The target was a DUF4258 domain-containing protein from Pseudomonadota, or possibly one domain of it. Its binding site spread across a set of strands, where hydrophobic and polar side chains lay together, and took in neighbouring loops and an arginine-rich helical stretch.

Target sequence: MKLGIVSSHARMSMKRRGIPPLALETLFAYGRIEHAPHGSRVVYFSRVGKAALSKLHPPKQIDRWADMYAVLDPQNEVITVGYRTNRIRRH

The starting design was an 89-residue minibinder: SEREYLLRIGRRILRAILRRARARPGPSPSFPEAIRELRTLMRFFERDEGPEDSRANARMLRDFIEDYREEEGDEDPELRRLLRELERV

Structure prediction before any mutation:
């Protein structure tokens, strides 16, 4: 899936949560898309995507990124980016 | 069910935001995006398959409320109560 425009809100969310642009690019490269009505989508790492991620990046970085998600509007603009869990993953 | 609880929380957030929007002078540029995001998250939560998913979804709702309150300057007590409820999940 192609990474499109990143909204001002999403950029601020990334700064607040310490999410670098490479992490967002990686999410779009390996993430799974869940479709919502009217063309909105959620992108997140499935178990298969987390396994692929573990082969490409250091384990500590992967624990942090594996819990990411993004919300897309119908025009493929990223309207938010965040994490889905509070817990630190065990290695 | 934790899924139904989180969906009820989502609907309460939506109601609170819509209530404040009707009381506000003029339109907010970010308000339609916030509504779209929340509705999208709630549809995503219907895939909830157990306690781990419920905790993840609760985190997503907490982040939504915190971002909304900061960006809109919203101090609605209902949103504060909902944050506290979500922290227990």

Every structure and every effect on binding described here was predicted by computation, not measured.

The binder's helix 2 lay across the target's strands, while its helix 3 ran from the target's loop around Arg84 to the helical Arg16 and Arg17. In each round, a script made a change to the template, meaning the best design so far. A change was carried forward only if it improved the prediction.

The first round's variant, T40V, was a weaker predicted binder than the template. In helix 2, the binder's Thr40 had rested against the target's Ser40 and Val71, one polar and the other hydrophobic. With valine, the binder could not be placed reliably on the target. Valine is about the size of threonine but has a methyl in place of the hydroxyl, which suggests that the hydroxyl mattered in this mixed setting.

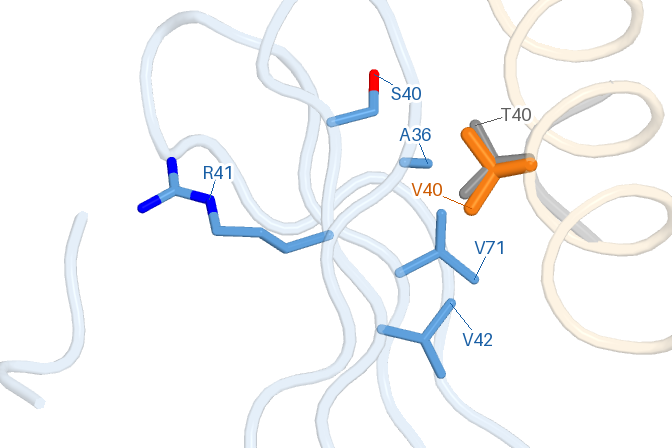
T40V is shown with the old side chain in gray, the new one in orange, and target residues including Ser40, Val42 and Val71 in blue. Here and below, any dashes link polar atoms that lie close in one sampled model; a bond that most other predictions lack is treated as absent in the text.

R47Y came next, and the computed verdict was detrimental. The binder's Arg47, further along helix 2, had leaned on the target's Glu34 and formed a salt bridge with it. The tyrosine variant gave no trustworthy model of the complex. A neutral ring cannot supply that charge pairing, which may account for the loss.

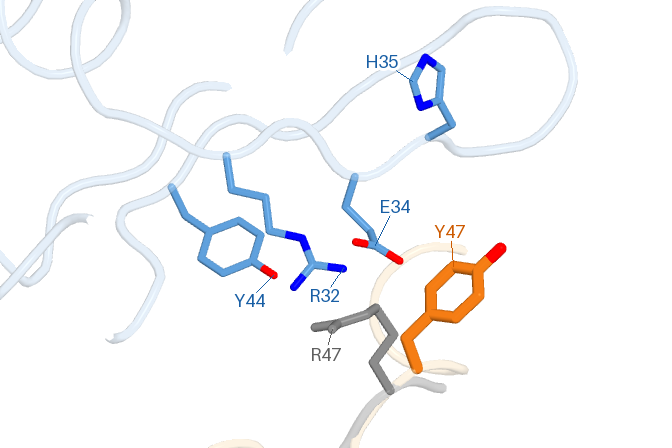
R47Y is shown beside the target's Arg32, Glu34, His35 and Tyr44.

Against the target, the R62Q variant was predicted to perform about on par with the template, and it was not kept. Arg62 in binder helix 3 had made a hydrogen bond to the target's Asn86, which glutamine only grazed. Elsewhere, the binder's Asp63 gained a hydrogen bond to the target's Tyr69. Perhaps the original bond was worth little, or the new one made up for it.

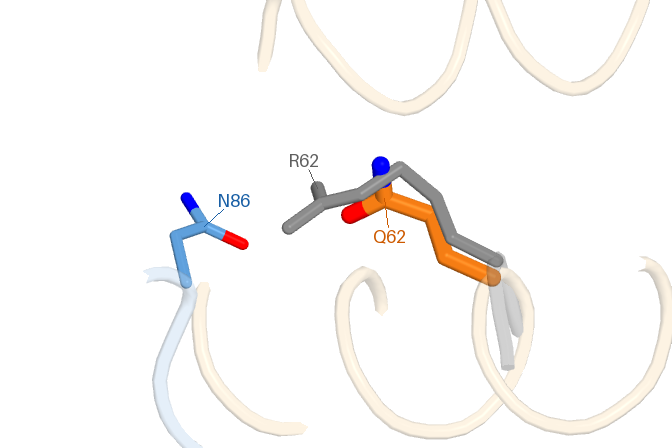
R62Q is shown with the target's Asn86.

R59E registered as a regression in predicted binding. The binder's Arg59, in helix 3, had stretched along target residues Tyr83, Arg84, Thr85 and Asn86, hydrogen bonding to the backbone of Thr85. With glutamate, no convincing bound arrangement emerged. A nearby target arginine might seem to invite an acid, but a carboxylate is costly to remove from water and may have suited this loop poorly.

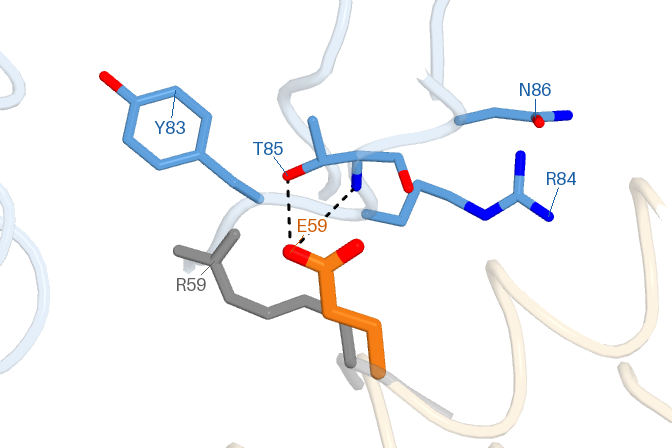
R59E is shown along the target's Tyr83, Arg84, Thr85 and Asn86.

With R59Q, predicted binding went up, and this variant became the template. Glutamine stayed against the target's Arg84, Thr85 and Asn86, although it gave up the Tyr83 contact and the bond to the Thr85 backbone. The binder's Arg43 also picked up contact with the target's Ala36. A neutral polar group thus outdid both arginine and glutamate, perhaps because it covered the loop without bringing a charge against it.

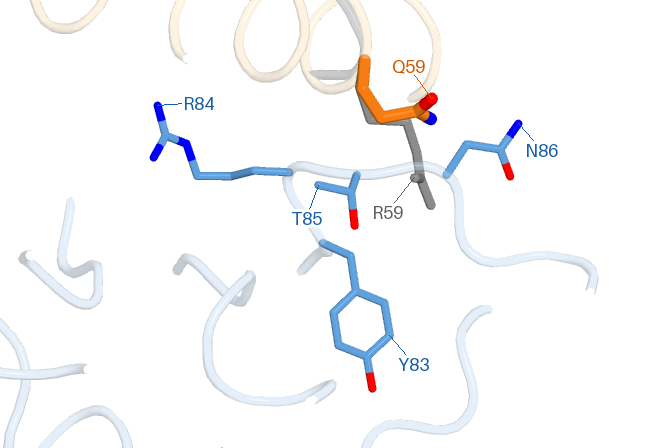
R59Q is shown along the target segment from Tyr83 to Asn86.

Against this new template, A56S lost by a wide margin in predicted binding. Ala56 in binder helix 3 had sat against the target's Arg84. Serine kept that contact and added a hydrogen bond to the Arg84 backbone, while the binder's Gln59 gained one to the target's Asn86. However, binder Asn57 lost its hydrogen bond to target Arg84, and binder Arg36 came away from target Ile79. The new bonds may not have repaid those losses and the cost of burying a hydroxyl.

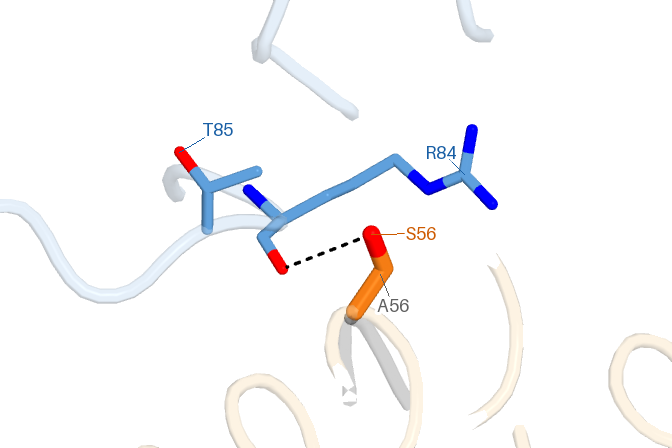
A56S is shown next to the target's Arg84 and Thr85.

The R47N variant was modelled as a far weaker binder than the template. The binder's Arg47 had lain against the target's Glu34 and Tyr44, making a salt bridge to the first and a hydrogen bond to the second, despite the like charge of target Arg32 nearby. Asparagine managed only a hydrogen bond to Glu34. Along binder helix 2, Glu37 gained a hydrogen bond to target Thr80, but Arg36 left target Asp73 and Pro74, and Arg43 left target Ala36. Losing arginine's reach and charge apparently unsettled much of the helix.

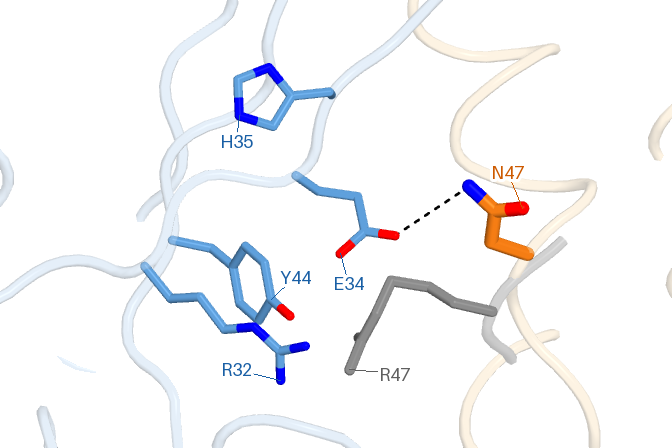
R47N is shown among the target's Arg32, Glu34, His35 and Tyr44.

For F44L, the computed verdict was severely detrimental. The binder's Phe44 had projected from helix 2 into a patch formed by the target's Glu34, Val42, Tyr44 and Arg84. Leucine left the binder without a dependable position on the target. It is hydrophobic too, but probably lacked the broad, flat surface needed to span this patch.

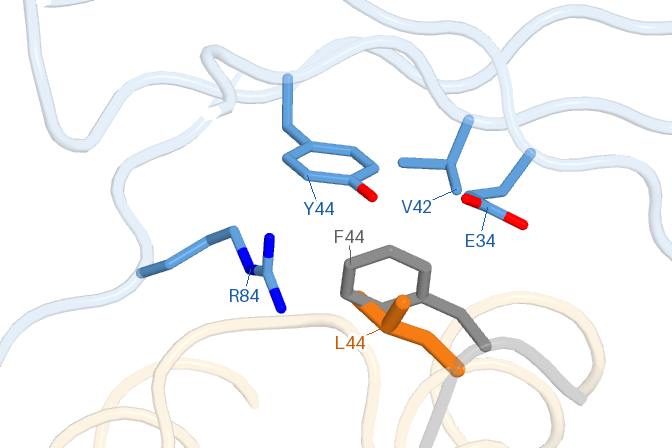
F44L is shown with the target's Glu34, Val42, Tyr44 and Arg84.

The R47L variant was predicted to perform far worse than the template. Leucine could offer neither the salt bridge to target Glu34 nor the hydrogen bond to target Tyr44, and the structure of the complex was left uncertain. Aromatic, small polar and aliphatic replacements had now all fallen short at binder position 47, pointing to a need for a long, positively charged side chain.

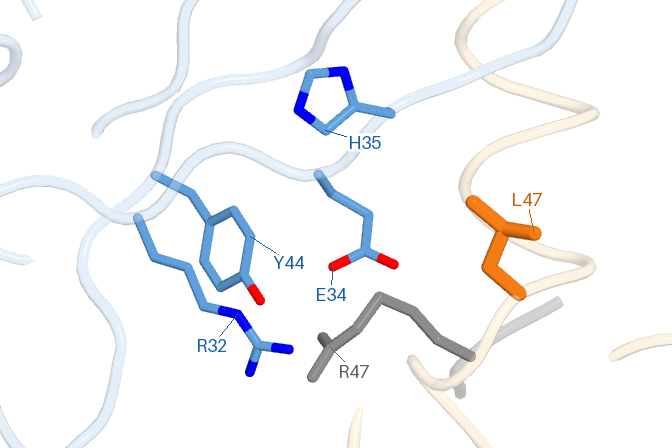
R47L is shown near the target's Arg32, Glu34, His35 and Tyr44.

N57T marked a large step backward in predicted binding. Asn57 in binder helix 3 had hydrogen bonded to the target's Arg84, whereas threonine made no consistent contact with the target. The binder's Arg36 also lost touch with target Ile79, and its Arg47 moved away from target Arg32. Threonine branches close to the backbone, so it may have fitted the helix poorly as well as lacking the reach for that bond.

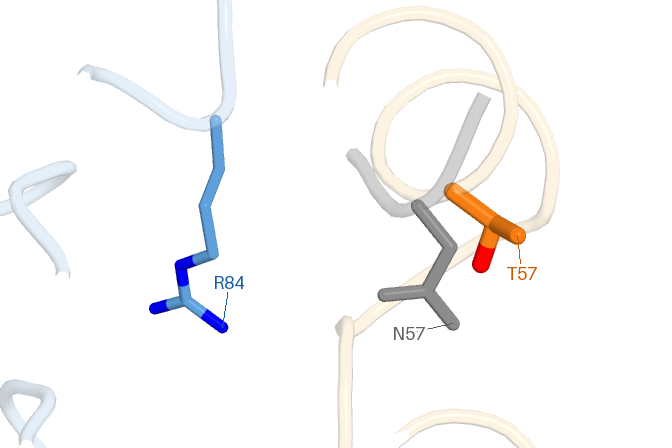
N57T is shown with the target's Arg84.

With R43P, predicted binding fell steeply. The binder's Arg43 had touched target Ala36 and Pro37, and proline retained only Pro37. Binder Leu41 and Asp67 gained packing against target Val71 and Arg16, respectively, but binder Phe44 lost its hold on target Tyr44 and Arg84. Proline has no backbone amide hydrogen to donate within a helix, so it plausibly distorted helix 2 and displaced the phenylalanine next door.

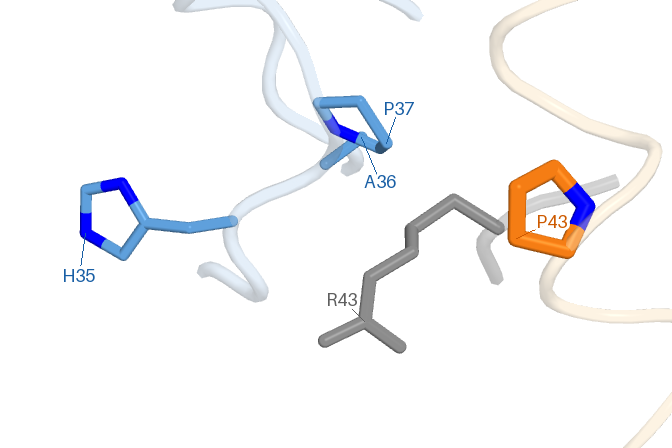
R43P is shown beside the target's His35, Ala36 and Pro37.

Against the template, D63W lost on predicted binding. Asp63 in binder helix 3 had nestled against the target's Arg17 in a salt bridge. Tryptophan still touched Arg17 and also reached target Tyr83, but the extra surface apparently did not compensate for removing a small polar partner.

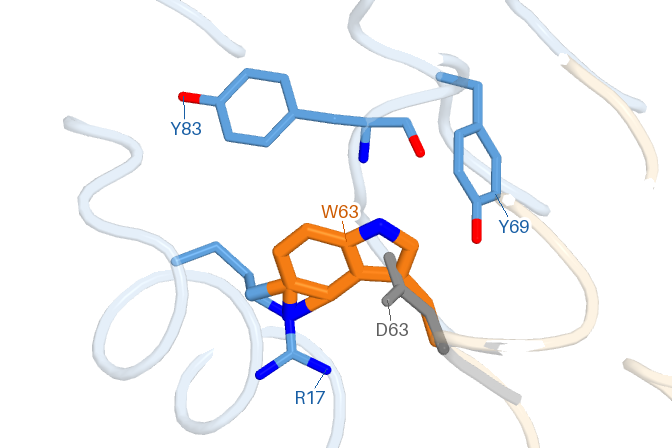
D63W is shown with the target's Arg17, Tyr69 and Tyr83.

The L41M variant was a much weaker predicted binder than the template. Leu41 in binder helix 2 had only brushed the target's Tyr69 and Val71, yet with methionine no reliable complex could be modelled. Such light contacts do not explain the result, though the leucine may have helped hold the binder's own helices together.

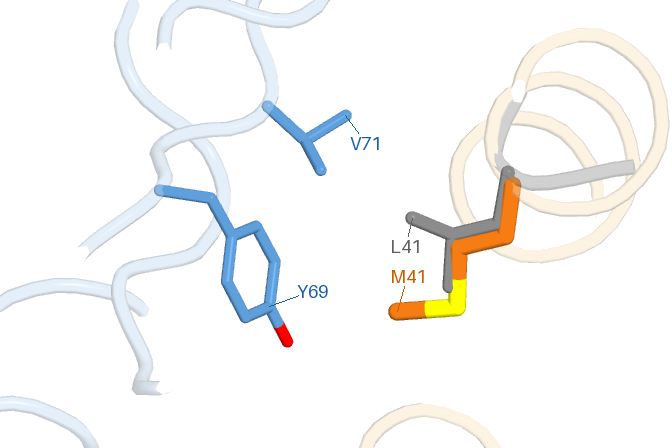
L41M is shown near the target's Tyr69 and Val71.

D63Y was judged strongly detrimental to predicted binding. Tyrosine spread over the target's Arg17, Gly82 and Tyr83 but gave up the salt bridge from binder Asp63 to Arg17. The binder's Glu66 formed its own bridge to that arginine, which was not enough. As with tryptophan, a bulky ring seemed a poor substitute for a compact polar group.

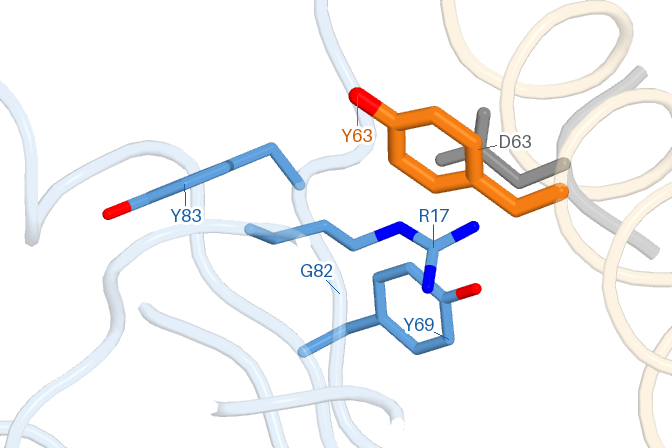
D63Y is shown with the target's Arg17, Tyr69, Gly82 and Tyr83.

The R55Y variant performed far worse than the template in the predictions. The binder's Arg55, in helix 3, had made only glancing contact with target Arg84, and the tyrosine variant found no well-defined place on the target. The contacts offered no clear reason for the size of the loss.

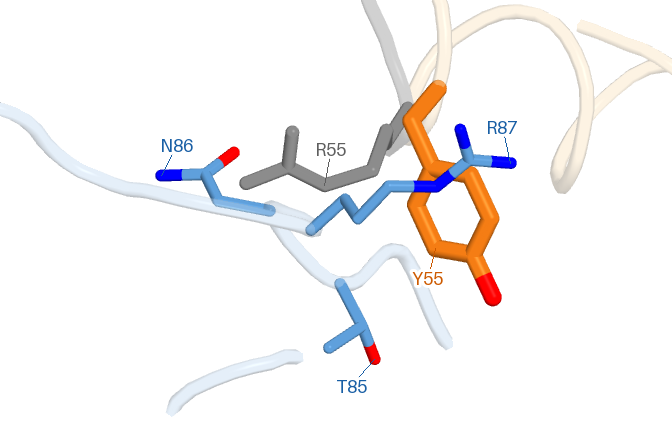
R55Y is shown beside the target's Thr85, Asn86 and Arg87.

E71D was a regression in predicted binding. Glu71 in binder helix 3 had hydrogen bonded to target His9 and lain along target Arg16 in a salt bridge. Aspartate preserved both polar interactions but lost the packing on Arg16, which the binder's Glu70 took up. Far away, binder Arg36 lost contact with target Pro74. Since the charge was unchanged, glutamate's extra methylene probably let it reach its partners more comfortably.

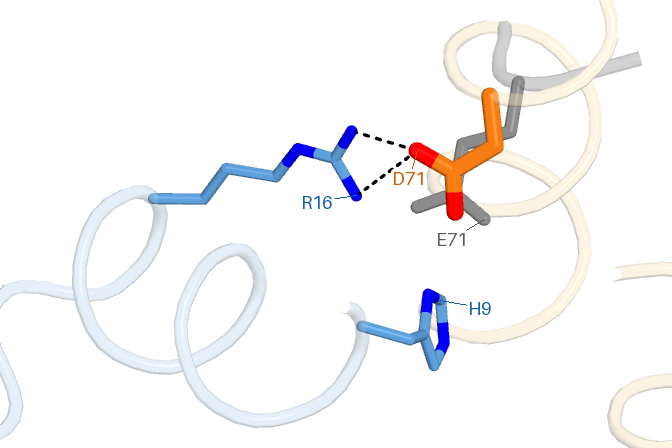
E71D is shown with the target's His9 and Arg16.

With D63N, predicted binding rose, and the change joined R59Q in the template. Asparagine gave up the salt bridge to target Arg17 but stayed against that residue, and it formed hydrogen bonds to the target's Tyr69 and the backbone of its Tyr83. Unlike a carboxylate, an amide can donate hydrogen bonds as well as accept them, which may have been the advantage. Binder Glu37 also gained contact with target Val71. The improvement came even though binder Arg36 left target Ile79, and binder Thr40 and Asn57 lost their hydrogen bonds to target Ser40 and Arg84, respectively.

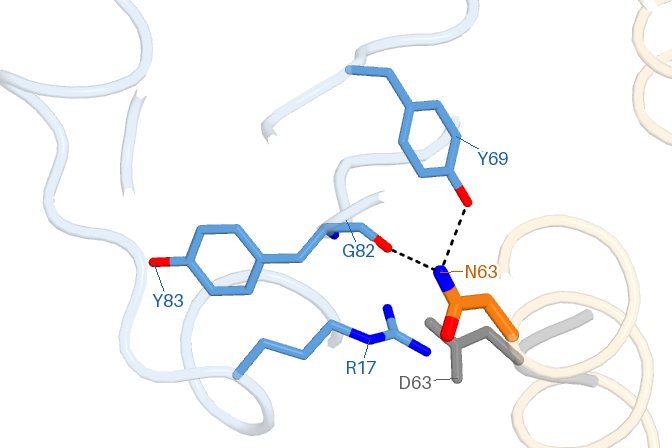
D63N is shown among the target's Arg17, Tyr69, Gly82 and Tyr83.

Against the updated template, N63M lost heavily on predicted binding. Methionine lay against the target's Arg17, Gly82 and Tyr83 but could not reproduce asparagine's hydrogen bonds, and the return of the bond between binder Thr40 and target Ser40 did not rescue it. Again, polar pairing seemed to matter more here than added surface.

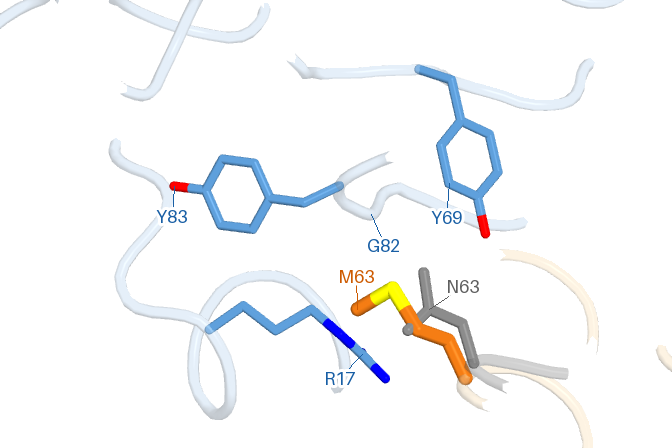
N63M is shown beside the target's Arg17, Tyr69, Gly82 and Tyr83.

The R43A variant was a stronger predicted binder than the template and replaced it. Alanine kept arginine's contact with target Pro37 but not Ala36, and binder Thr40 regained its hydrogen bond to target Ser40. Proline had made the same local contact and fared badly, so the likely benefit was a small side chain that also supported helix 2.

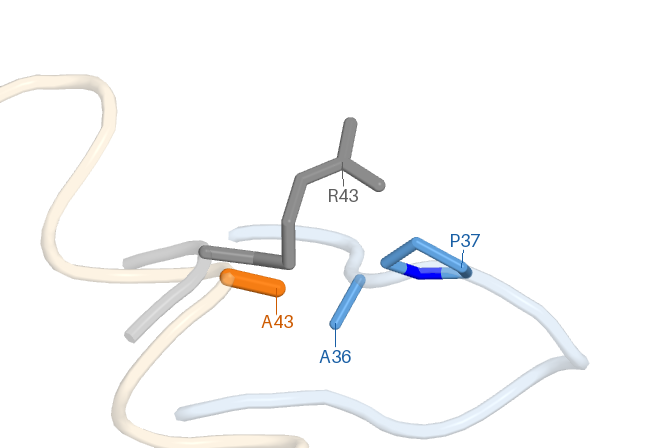
R43A is shown next to the target's Ala36 and Pro37.

The best design overall carried R43A, R59Q and D63N. It was predicted to bind far better than the starting design, and its interface was modelled with confidence.

Final sequence: SEREYLLRIGRRILRAILRRARARPGPSPSFPEAIRELRTLMAFFERDEGPEDSRANAQMLRNFIEDYREEEGDEDPELRRLLRELERV

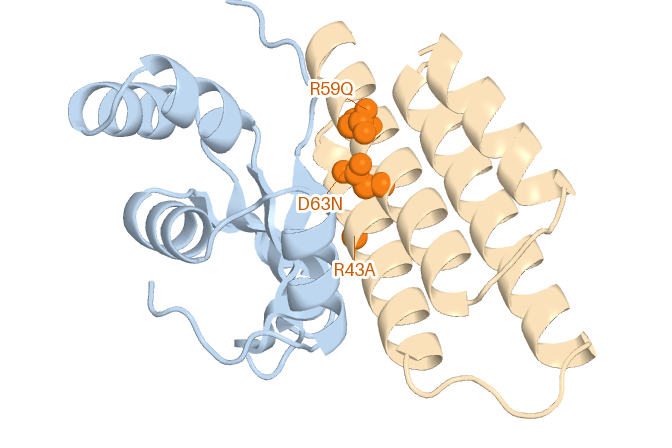
The whole final complex is shown with the target in pale blue, the binder in pale orange, and the side chains changed by R43A, R59Q and D63N as orange spheres.

Across the target's strands, the predictions favored a binder with a broad aromatic ring at position 44, a long positive side chain at 47 to pair with target Glu34, and a small hydroxyl-bearing one at 40 beside target Ser40. Alanine served best at binder position 43.

Along the target's Arg84 loop, they favored alanine at binder position 56 and neutral amides at 57 and 59. Binder position 63 did best with a compact amide able to bond to target Tyr69 and the Tyr83 backbone. The target's Arg16 and Arg17 were met by the binder's acids: Asp67, which was never varied, and Glu71, which outdid the shorter aspartate.

The predictions argued against proline within helix 2, bulky groups at binder position 63, an acid at 59 and a neutral residue at 47. They also favored keeping the binder's Leu41 and Arg55, where the replacements tried were costly even though these residues hardly met the target.